The target is an EthD domain-containing protein from Alphaproteobacteria: MAHATLIVTCSGGTYFDRDHYVDVHLPLALACWQRHGLESASAYFPRDADATDVSVGIYRFRDEDALHAALASAETEAVMADVPRFTDATVSRIVGTPL

The starting binder is an antibody Fv: VH: QVQLKESGPGLVAPSQSLSITCTVSGFSLSLYEVSWIRQPPGKGLEWLGVILIDDKKRYNSAFLSRLSISKDNSKSQVFLKMNSLQTDDTAIYYCVREKHLRMDVWGAGTTVTVSS VL: DVLMTQTPLSLPVSLGDQASISCRSSQSLLLLDIYNYLEWYLQKPGQSPQLLIYKATNRFSGVPDRFSGSGSGTDFTLKINRVEAEDLGLYYCFQLLHLTHTFGGGTKLEIK

Computed backbone of the complex, before any changes:
């Protein structure tokens, strides 16, 4: 089974609203992408105040085709538009496939 | 049928406060955001801020200390308040409907002149 | 703040010409390799601005197909295939990814 994971890292910036990310953004992503094979969405925040990354989001999809279909879907507009509501950090992504 | 209409004081003395009301029709403030934009005479456009559907606000950093945006969903009204006006705050002020980071419908604007 | 640089400042044309307006941003407007949060507006004399293009390439409803947007990241172009009299006015690009949201300085499309 070849699950695909979207790993979204936020770094720098002047604000990051952790409560919004967990209580609004992750549920929004699940609501938008569950039909496209999103299986789970979780967040990690640094324990150390001097960490350069301010958040890591882990979005696990059924497979890589599902991940690409989700990102290309009309539902993605709502997910992306929510990002500036919780952060001005630099946002980057990695797509990973576990063995 | 989607419409936004700004109503403001016209003329304001320096150091006083500006209050503008944006009355909206044809859409709900529980489903759409409203941004404020201004345009000084003969100059370009300047984004001032936005009020989101959950009442969170985001402001242009240059105006953080003197700008306040609020709304009343039941009256279909959005309010702009700006303190400590100076003559360079003379401009046309617009309210604009927004959803998913798209500003699609603009009011006609209201002219505010700041002068002694 | 993200600096938005429009060129040219003034663009004289004859009706029927092709026109091209450049907008460059000091930071990338591409979020997660998915969307560019750049808009194009036209402000006709005496009117409020009207949306032409959103997310860099999408024509807003009712905008004629002679308007097209292109570009990604930091470099964007608005093209008008055959300029008509109703197209004359001030054109603005606008970024709404980075807070504070910022407009370009404007381009005046006018008759030669």
């Amino acid at each position: 089974m070849a699950h695909a994971t979207l790993i979204v890292t936020c770094s720098g910036g002047t604000y990051f609203d952790r409560d919004h990310y967990v209580d609004v953004h992750l549920p929004l992503a699940l609501a938008c992408w569950q039909r496209h094979g999103l299986e789970s969405a979780s967040a990690y925040f640094p324990r150390d105040a001097d960490a350069t990354d301010v958040s890591v989001g882990i979005y696990r999809f059924r497979d890589e085709d599902a991940l690409h279909a989700a990102l290309a879907s009309a539902e993605t507009e709502a997910v992306m538009a929510d990002v500036p509501r919780f952060t001005d950090a630099t946002v980057s992504r990695i797509v990973g496939t576990p063995l | 049928q989607v419409q936004l209409k700004e109503s403001g004081p016209g003329l304001v003395a320096p150091s006083q406060s500006l209050s503008i009301t944006c009355t909206v029709s044809g859409f709900s403030l529980s489903l759409y955001e409203v941004s404020w934009i201004r345009q000084p005479p003969g100059k370009g456009l300047e984004w001032l801020g936005v009020i989101l559907i959950d009442d969170k606000k985001r402001y242009n950093s240059a105006f953080l200390s003197r700008l306040s945006i609020s709304k009343d969903n039941s009256k279909s009204q959005v309010f702009l308040k700006m303190n400590s006006l100076q003559t360079d705050d003379t401009a046309i002020y617009y309210c604009v409907r927004e959803k998913h980071l798209r500003m699609d419908v603009w009011g006609a604007g209201t002219t505010v002149t700041v002068s002694s | 703040d993200v600096l938005m640089t429009q060129t040219p400042l003034s663009l004289p044309v004859s009706l029927g010409d092709q026109a091209s307006i450049s907008c460059r941003s000091s930071q990338s407007l591409l979020l997660l390799d998915i969307y560019n949060y750049l808009e194009w507006y036209l402000q006709k004399p005496g009117q409020s601005p009207q949306l032409l293009i959103y997310k860099a390439t999408n024509r807003f409803s009712g905008v004629p197909d002679r308007f097209s947007g292109s570009g990604s990241g930091t470099d964007f172009t608005l093209k008008i295939n055959r300029v008509e009299a109703e197209d004359l006015g001030l054109y603005y690009c606008f970024q709404l990814l980075h807070l504070t949201h910022t407009f370009g300085g404007g381009t005046k499309l006018e008759i030669k």

Numbering runs sequentially along each chain shown, and residues without a heavy-chain or light-chain label belong to the target. All structures and changes in binding described here are computed, not measured.

The site centres on a helical stretch from Thr76 to Phe86. The first light-chain loop covers a largely hydrophobic patch around Met80 and reaches the strand from Val91 to Arg93, while the third heavy-chain loop lies over Ala78, Ala81 and Pro84. Charges flank this surface: Glu77 pairs with heavy-chain Arg102 and light-chain Lys55, and Arg85 with heavy-chain Glu33. The starting design is our first baseline.

## Mutant 1

Following heavy-chain serine 30 to threonine and light-chain asparagine 58 to aspartate, the antibody is predicted to bind more strongly. Neither position holds a steady target contact before or after, so the effect is probably indirect. Light-chain Tyr37 gains packing and a backbone hydrogen bond with Met80, and heavy-chain Arg58 gains a salt bridge to Asp17, while some contacts with His20, Thr76 and Glu77 disappear. Both substitutions enter the baseline.

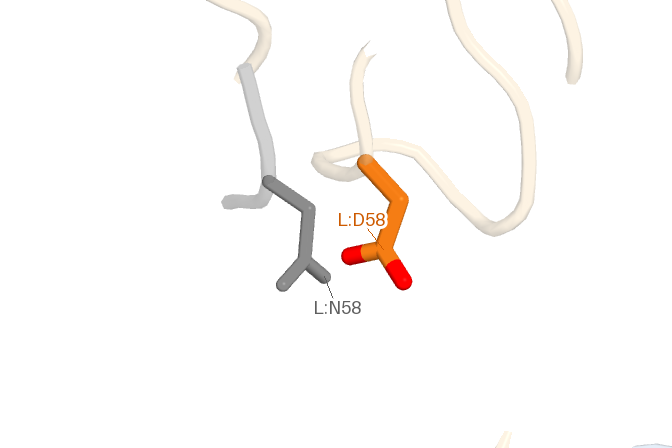
Light-chain asparagine 58 to aspartate, with the old side chain gray and the new one orange; target residues, blue in other close-ups, are too distant to appear. In every panel, a dashed line is a polar contact in that particular model; the description keeps to bonds found in a majority of the models.

## Mutant 2

When light-chain tyrosine 54 to aspartate and leucine 97 to alanine are applied, predicted binding weakens greatly. The tyrosine only grazes Glu77, but the aspartate puts a negative charge beside it, which probably repels. The alanine gives up faint contacts with Thr87 and Asp88. Elsewhere, light-chain Leu31 leaves Val83 and Val91, and heavy-chain Glu98 loses its salt bridge to Arg85. The baseline stays.

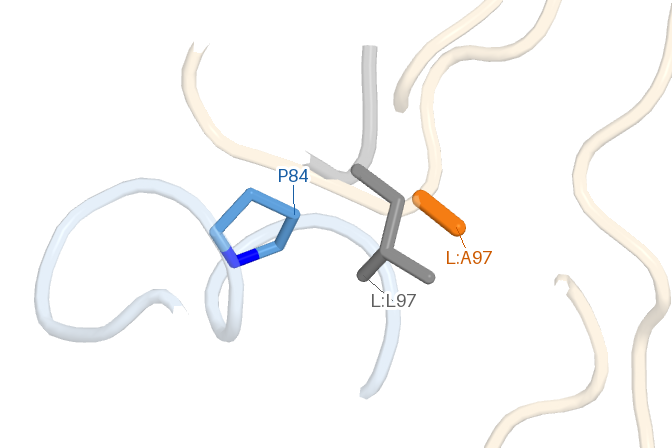
Light-chain leucine 97 to alanine, beside target Pro84.

## Mutant 3

With heavy-chain glutamate 98 to aspartate and light-chain lysine 55 to arginine, modelled binding is far weaker than the baseline's. Both keep their salt bridges, to Arg85 and Glu77 respectively. However, the arginine lacks the lysine's packing against Glu77, and light-chain Tyr37 loses Pro84. Conserving charge need not conserve fit, and neither substitution is kept.

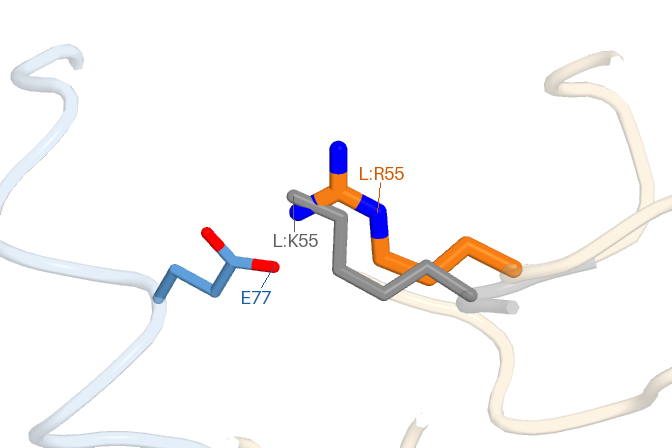
Light-chain lysine 55 to arginine, beside target Glu77.

## Mutant 4

Introduced together, heavy-chain glutamate 98 to aspartate and light-chain isoleucine 34 to leucine are about neutral for predicted binding. The aspartate still pairs with Arg85, and the leucine, branched farther from the backbone, reaches Leu71 as well as Met80. This casts suspicion on the arginine in mutant 3, although the leucine could be masking a cost of the aspartate here. The baseline is unchanged.

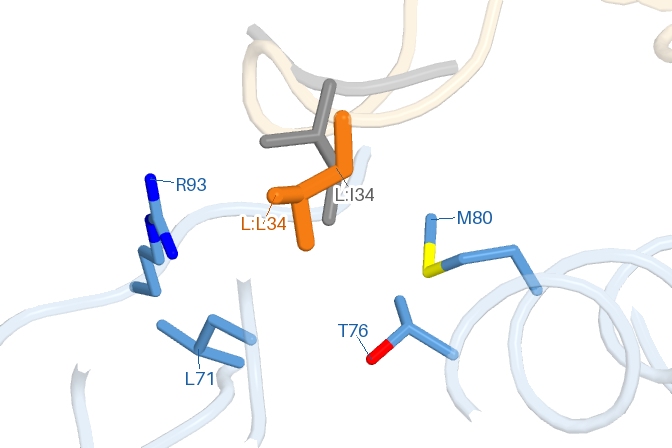
Light-chain isoleucine 34 to leucine, with target Leu71, Thr76, Met80 and Arg93.

## Mutant 5

The pairing of light-chain tyrosine 35 to phenylalanine and histidine 101 to isoleucine falls far below the baseline in predicted binding. Beforehand, the tyrosine rests against Glu77 and Met80, and the histidine just brushes Arg85. The mutant cannot be placed reliably on the target, so there are no new contacts to explain the loss. It is set aside.

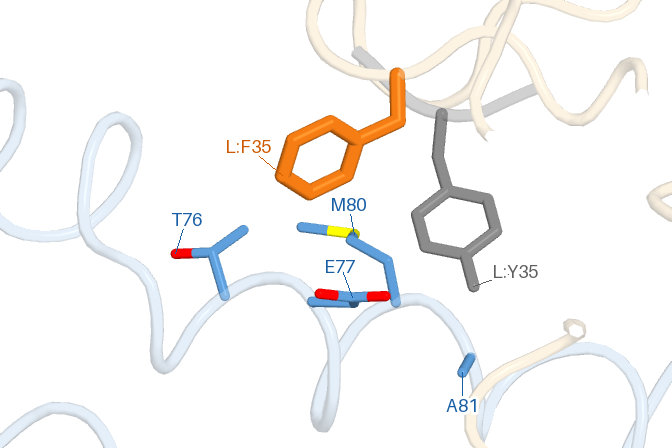
Light-chain tyrosine 35 to phenylalanine, with target Thr76, Glu77, Met80 and Ala81.

## Mutant 6

Heavy-chain histidine 100 to methionine with light-chain isoleucine 34 to leucine is predicted to enhance affinity. The flexible methionine keeps the histidine's contacts with Ala78 and Ala81 and adds Glu77. The leucine extends from Met80 to Leu71 and Thr76. Fuller nonpolar coverage is a plausible reason, though neither substitution can claim the gain alone. Both join the baseline.

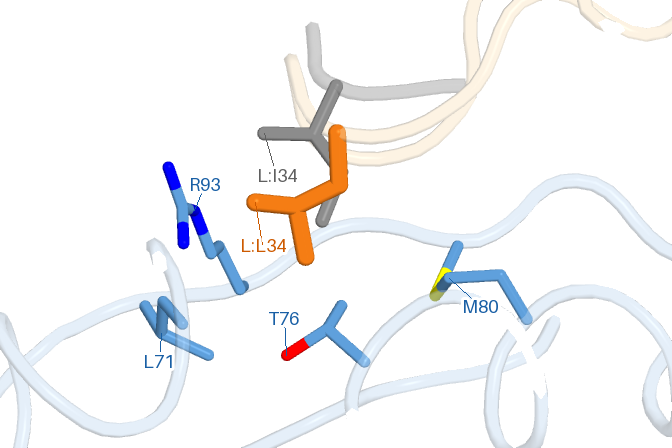
Light-chain isoleucine 34 to leucine, among target Leu71, Thr76, Met80 and Arg93.

## Mutant 7

Following heavy-chain lysine 99 to tyrosine and light-chain tyrosine 35 to phenylalanine, the antibody is expected to bind much more weakly. The heavy-chain position has no lasting target contact in either form. The phenylalanine retains Glu77 and Met80 and adds Thr76, but its neighbours shift: light-chain Leu34 loses Leu71, and light-chain Tyr37 trades Pro84 packing for a hydrogen bond to the Ala81 backbone. The missing hydroxyl may help seat this loop. The baseline stands.

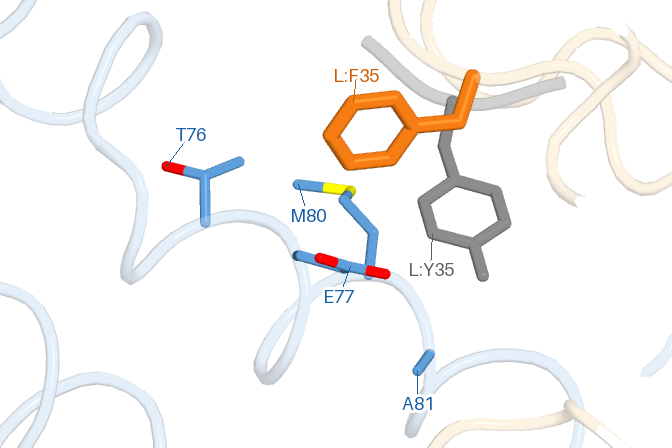
Light-chain tyrosine 35 to phenylalanine, near target Thr76, Glu77, Met80 and Ala81.

## Mutant 8

When light-chain tyrosine 35 to leucine and leucine 99 to valine are applied, computed binding drops sharply. The original tyrosine covers Glu77 and Met80, and the original leucine touches Tyr15. Both replacements are smaller and may leave gaps, but no dependable model of the complex emerges to confirm this. Neither is kept.

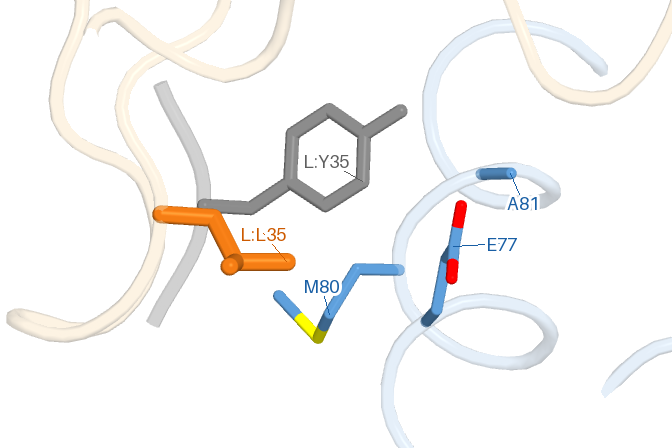
Light-chain tyrosine 35 to leucine, with target Glu77, Met80 and Ala81.

## Mutant 9

With heavy-chain leucine 52 to arginine and light-chain tyrosine 37 to phenylalanine, modelled binding is weaker than the baseline's. The arginine lies against Arg85 as the leucine does, but brings two positive charges together. The phenylalanine, lacking a hydroxyl, loses the hydrogen bond to the Met80 backbone, and its packing moves from Met80 to Ala81 while retaining Pro84. Either change could be costly, and both are dropped.

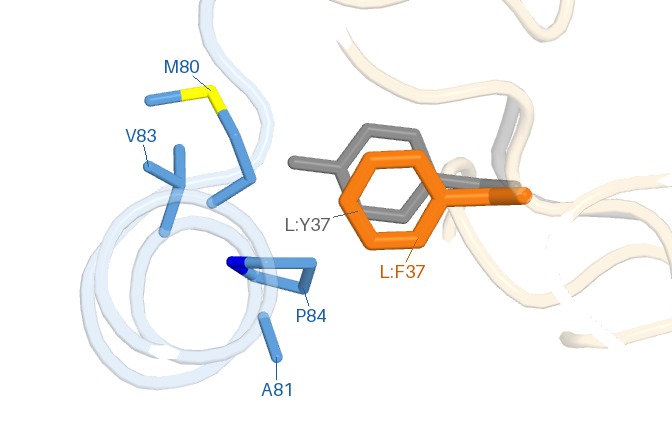
Light-chain tyrosine 37 to phenylalanine, with target Met80, Ala81, Val83 and Pro84.

## Mutant 10

Introduced together, light-chain leucine 31 to phenylalanine and leucine 32 to lysine are a large setback for predicted binding. The phenylalanine keeps the same partners: Met80, Val83 and Val91. The lysine touches Val91 and hydrogen-bonds to its backbone, but surrenders packing with Met80, Ser92 and Arg93 and a backbone hydrogen bond to Arg93. A positive charge probably suits this mostly nonpolar spot beside Arg93 poorly, though the bulkier ring may also contribute. The baseline stays.

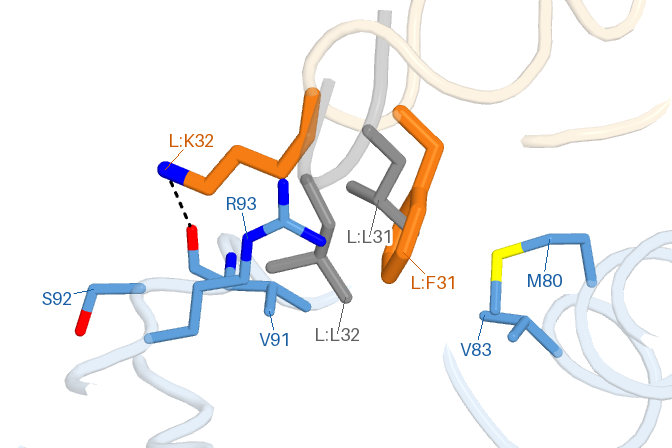
Light-chain leucine 31 to phenylalanine and leucine 32 to lysine, with target Met80, Val83, Val91, Ser92 and Arg93.

## Mutant 11

The pairing of heavy-chain leucine 52 to phenylalanine and light-chain tyrosine 54 to lysine is predicted to underperform the baseline by a wide margin. The phenylalanine still meets Arg85, and the lysine turns a glancing contact with Glu77 into a salt bridge. Meanwhile, heavy-chain Lys56 loses packing with Asp17, and heavy-chain Glu98 its salt bridge to Arg85. These contacts do not readily explain so large a drop. Neither substitution goes forward.

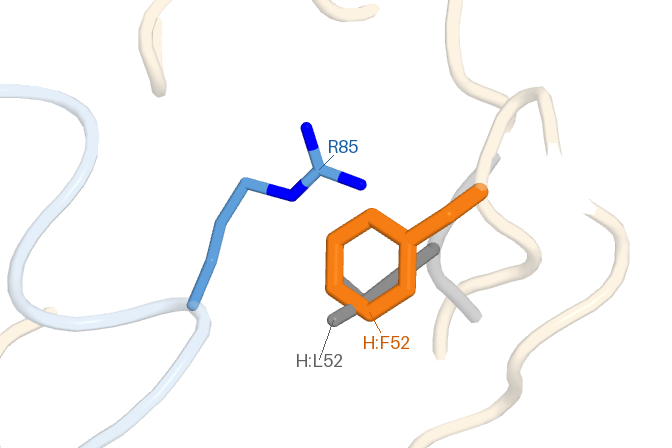
Heavy-chain leucine 52 to phenylalanine, beside target Arg85.

## Mutant 12

Heavy-chain leucine 101 to glycine with light-chain tyrosine 35 to leucine is predicted to reduce affinity greatly. In the baseline, the leucine covers Ala81 and Pro84, and the tyrosine Glu77 and Met80. Glycine removes a side chain and can loosen a loop, so both chains may lose their hold on the helix, but the bound arrangement is too uncertain to tell. The baseline is retained.

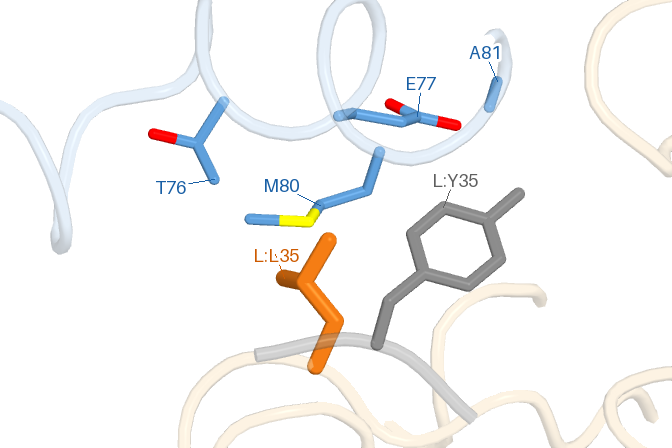
Light-chain tyrosine 35 to leucine, near target Thr76, Glu77, Met80 and Ala81.

## Mutant 13

Following heavy-chain glutamate 33 to aspartate and aspartate 54 to glycine, the antibody is expected to bind about as strongly as before. The shorter acid keeps the salt bridge to Arg85 but no longer packs against it, and heavy-chain position 54 has no steady contact either way. Heavy-chain Glu98 loses its own bridge to Arg85, suggesting that this second pairing is dispensable. The baseline does not change.

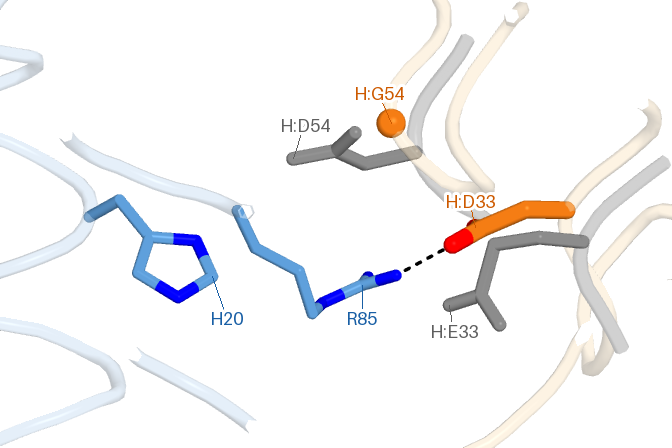
Heavy-chain glutamate 33 to aspartate and aspartate 54 to glycine, with target His20 and Arg85.

## Mutant 14

When heavy-chain arginine 58 to glutamate and light-chain tyrosine 35 to aspartate are applied, predicted binding weakens severely. The original arginine lies against Tyr15 and hydrogen-bonds to the Arg85 backbone, a donor role glutamate cannot fill. The aspartate replaces a ring over Glu77 and Met80 with a charge that Glu77 could repel. Without a trustworthy placement of the mutant, both explanations remain tentative. It is discarded.

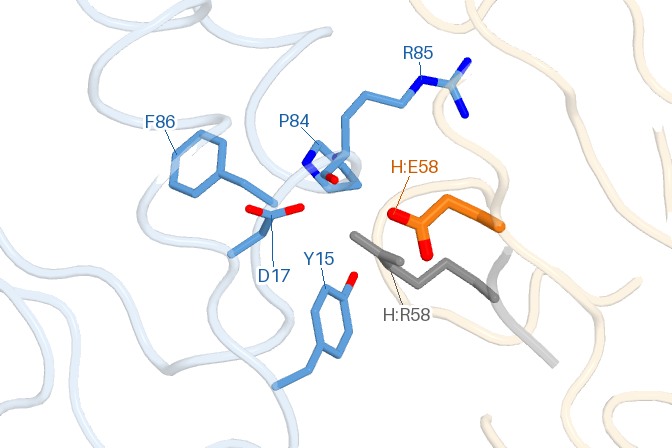
Heavy-chain arginine 58 to glutamate, with target Tyr15, Asp17, Pro84, Arg85 and Phe86.

## Mutant 15

With heavy-chain glutamate 33 to aspartate and isoleucine 53 to threonine, modelled binding is stronger than the baseline's. The aspartate again keeps the salt bridge to Arg85. The isoleucine has no steady target contact, whereas the threonine hydrogen-bonds to Arg85. The gain comes even though heavy-chain Leu52 and heavy-chain Glu98 lose their packing and salt bridge there. Since mutant 13 carries the same aspartate without benefit, the threonine is the likelier contributor, though it is never tested alone. Both are kept.

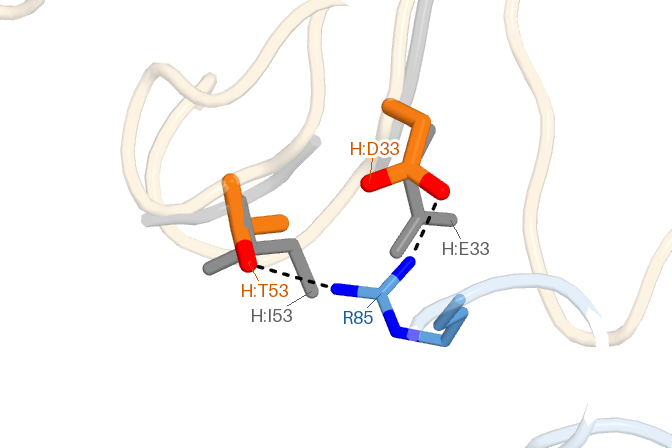
Heavy-chain glutamate 33 to aspartate and isoleucine 53 to threonine, beside target Arg85.

## What the target wants

Mutant 15 is the best design overall, with far better predicted binding than the start: VH: QVQLKESGPGLVAPSQSLSITCTVSGFSLTLYDVSWIRQPPGKGLEWLGVILTDDKKRYNSAFLSRLSISKDNSKSQVFLKMNSLQTDDTAIYYCVREKMLRMDVWGAGTTVTVSS VL: DVLMTQTPLSLPVSLGDQASISCRSSQSLLLLDLYNYLEWYLQKPGQSPQLLIYKATDRFSGVPDRFSGSGSGTDFTLKINRVEAEDLGLYYCFQLLHLTHTFGGGTKLEIK

It carries heavy-chain Thr30, Asp33, Thr53 and Met100, and light-chain Leu34 and Asp58. Its interface is modelled with confidence.

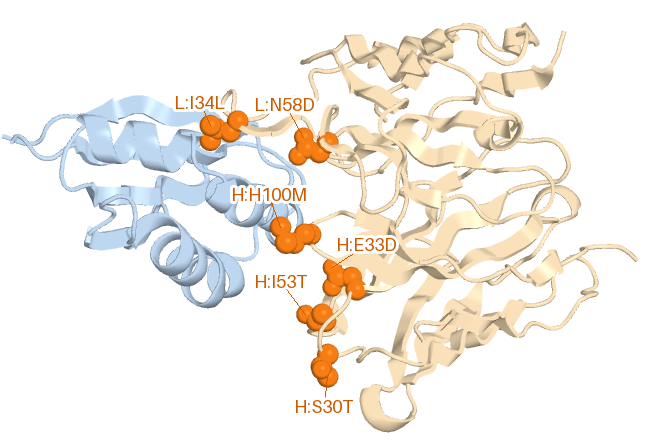
The final complex, with the target pale blue, the binder pale orange and the side chains that differ from the start as orange spheres.

The predictions favor aliphatic side chains across the middle of the site. Light-chain leucines 31, 32 and 34 surround Met80 and reach Leu71 and the Val91 strand, while heavy-chain Met100 and Leu101 cover the target's Ala78, Ala81 and Pro84. They also favor tyrosine at light-chain positions 35 and 37, the first lying over Glu77 and Met80 and the second hydrogen-bonding to the Met80 backbone. Every mutant lacking light-chain Tyr35 fares far worse, although each carries a second substitution.

At the edges, the predictions favor complementary polar groups. Arg85 takes an acid at heavy-chain 33, a small hydrogen-bonding side chain at heavy-chain 53 and a backbone hydrogen bond from heavy-chain Arg58. Glu77 takes heavy-chain Arg102 and light-chain Lys55, and Asp17 takes heavy-chain Lys56.

As far as paired substitutions can show, the changes to avoid are shrinking the side chains that cover the helix, putting charge into the hydrophobic patch, and replacing light-chain Tyr54 or heavy-chain Leu52 with charged or bulkier residues. Nearby like charges are a risk, though the final design tolerates light-chain Asp58 near Glu77 and heavy-chain Asp54 near Asp17. Equally, keeping or adding a salt bridge does not by itself secure better predicted binding.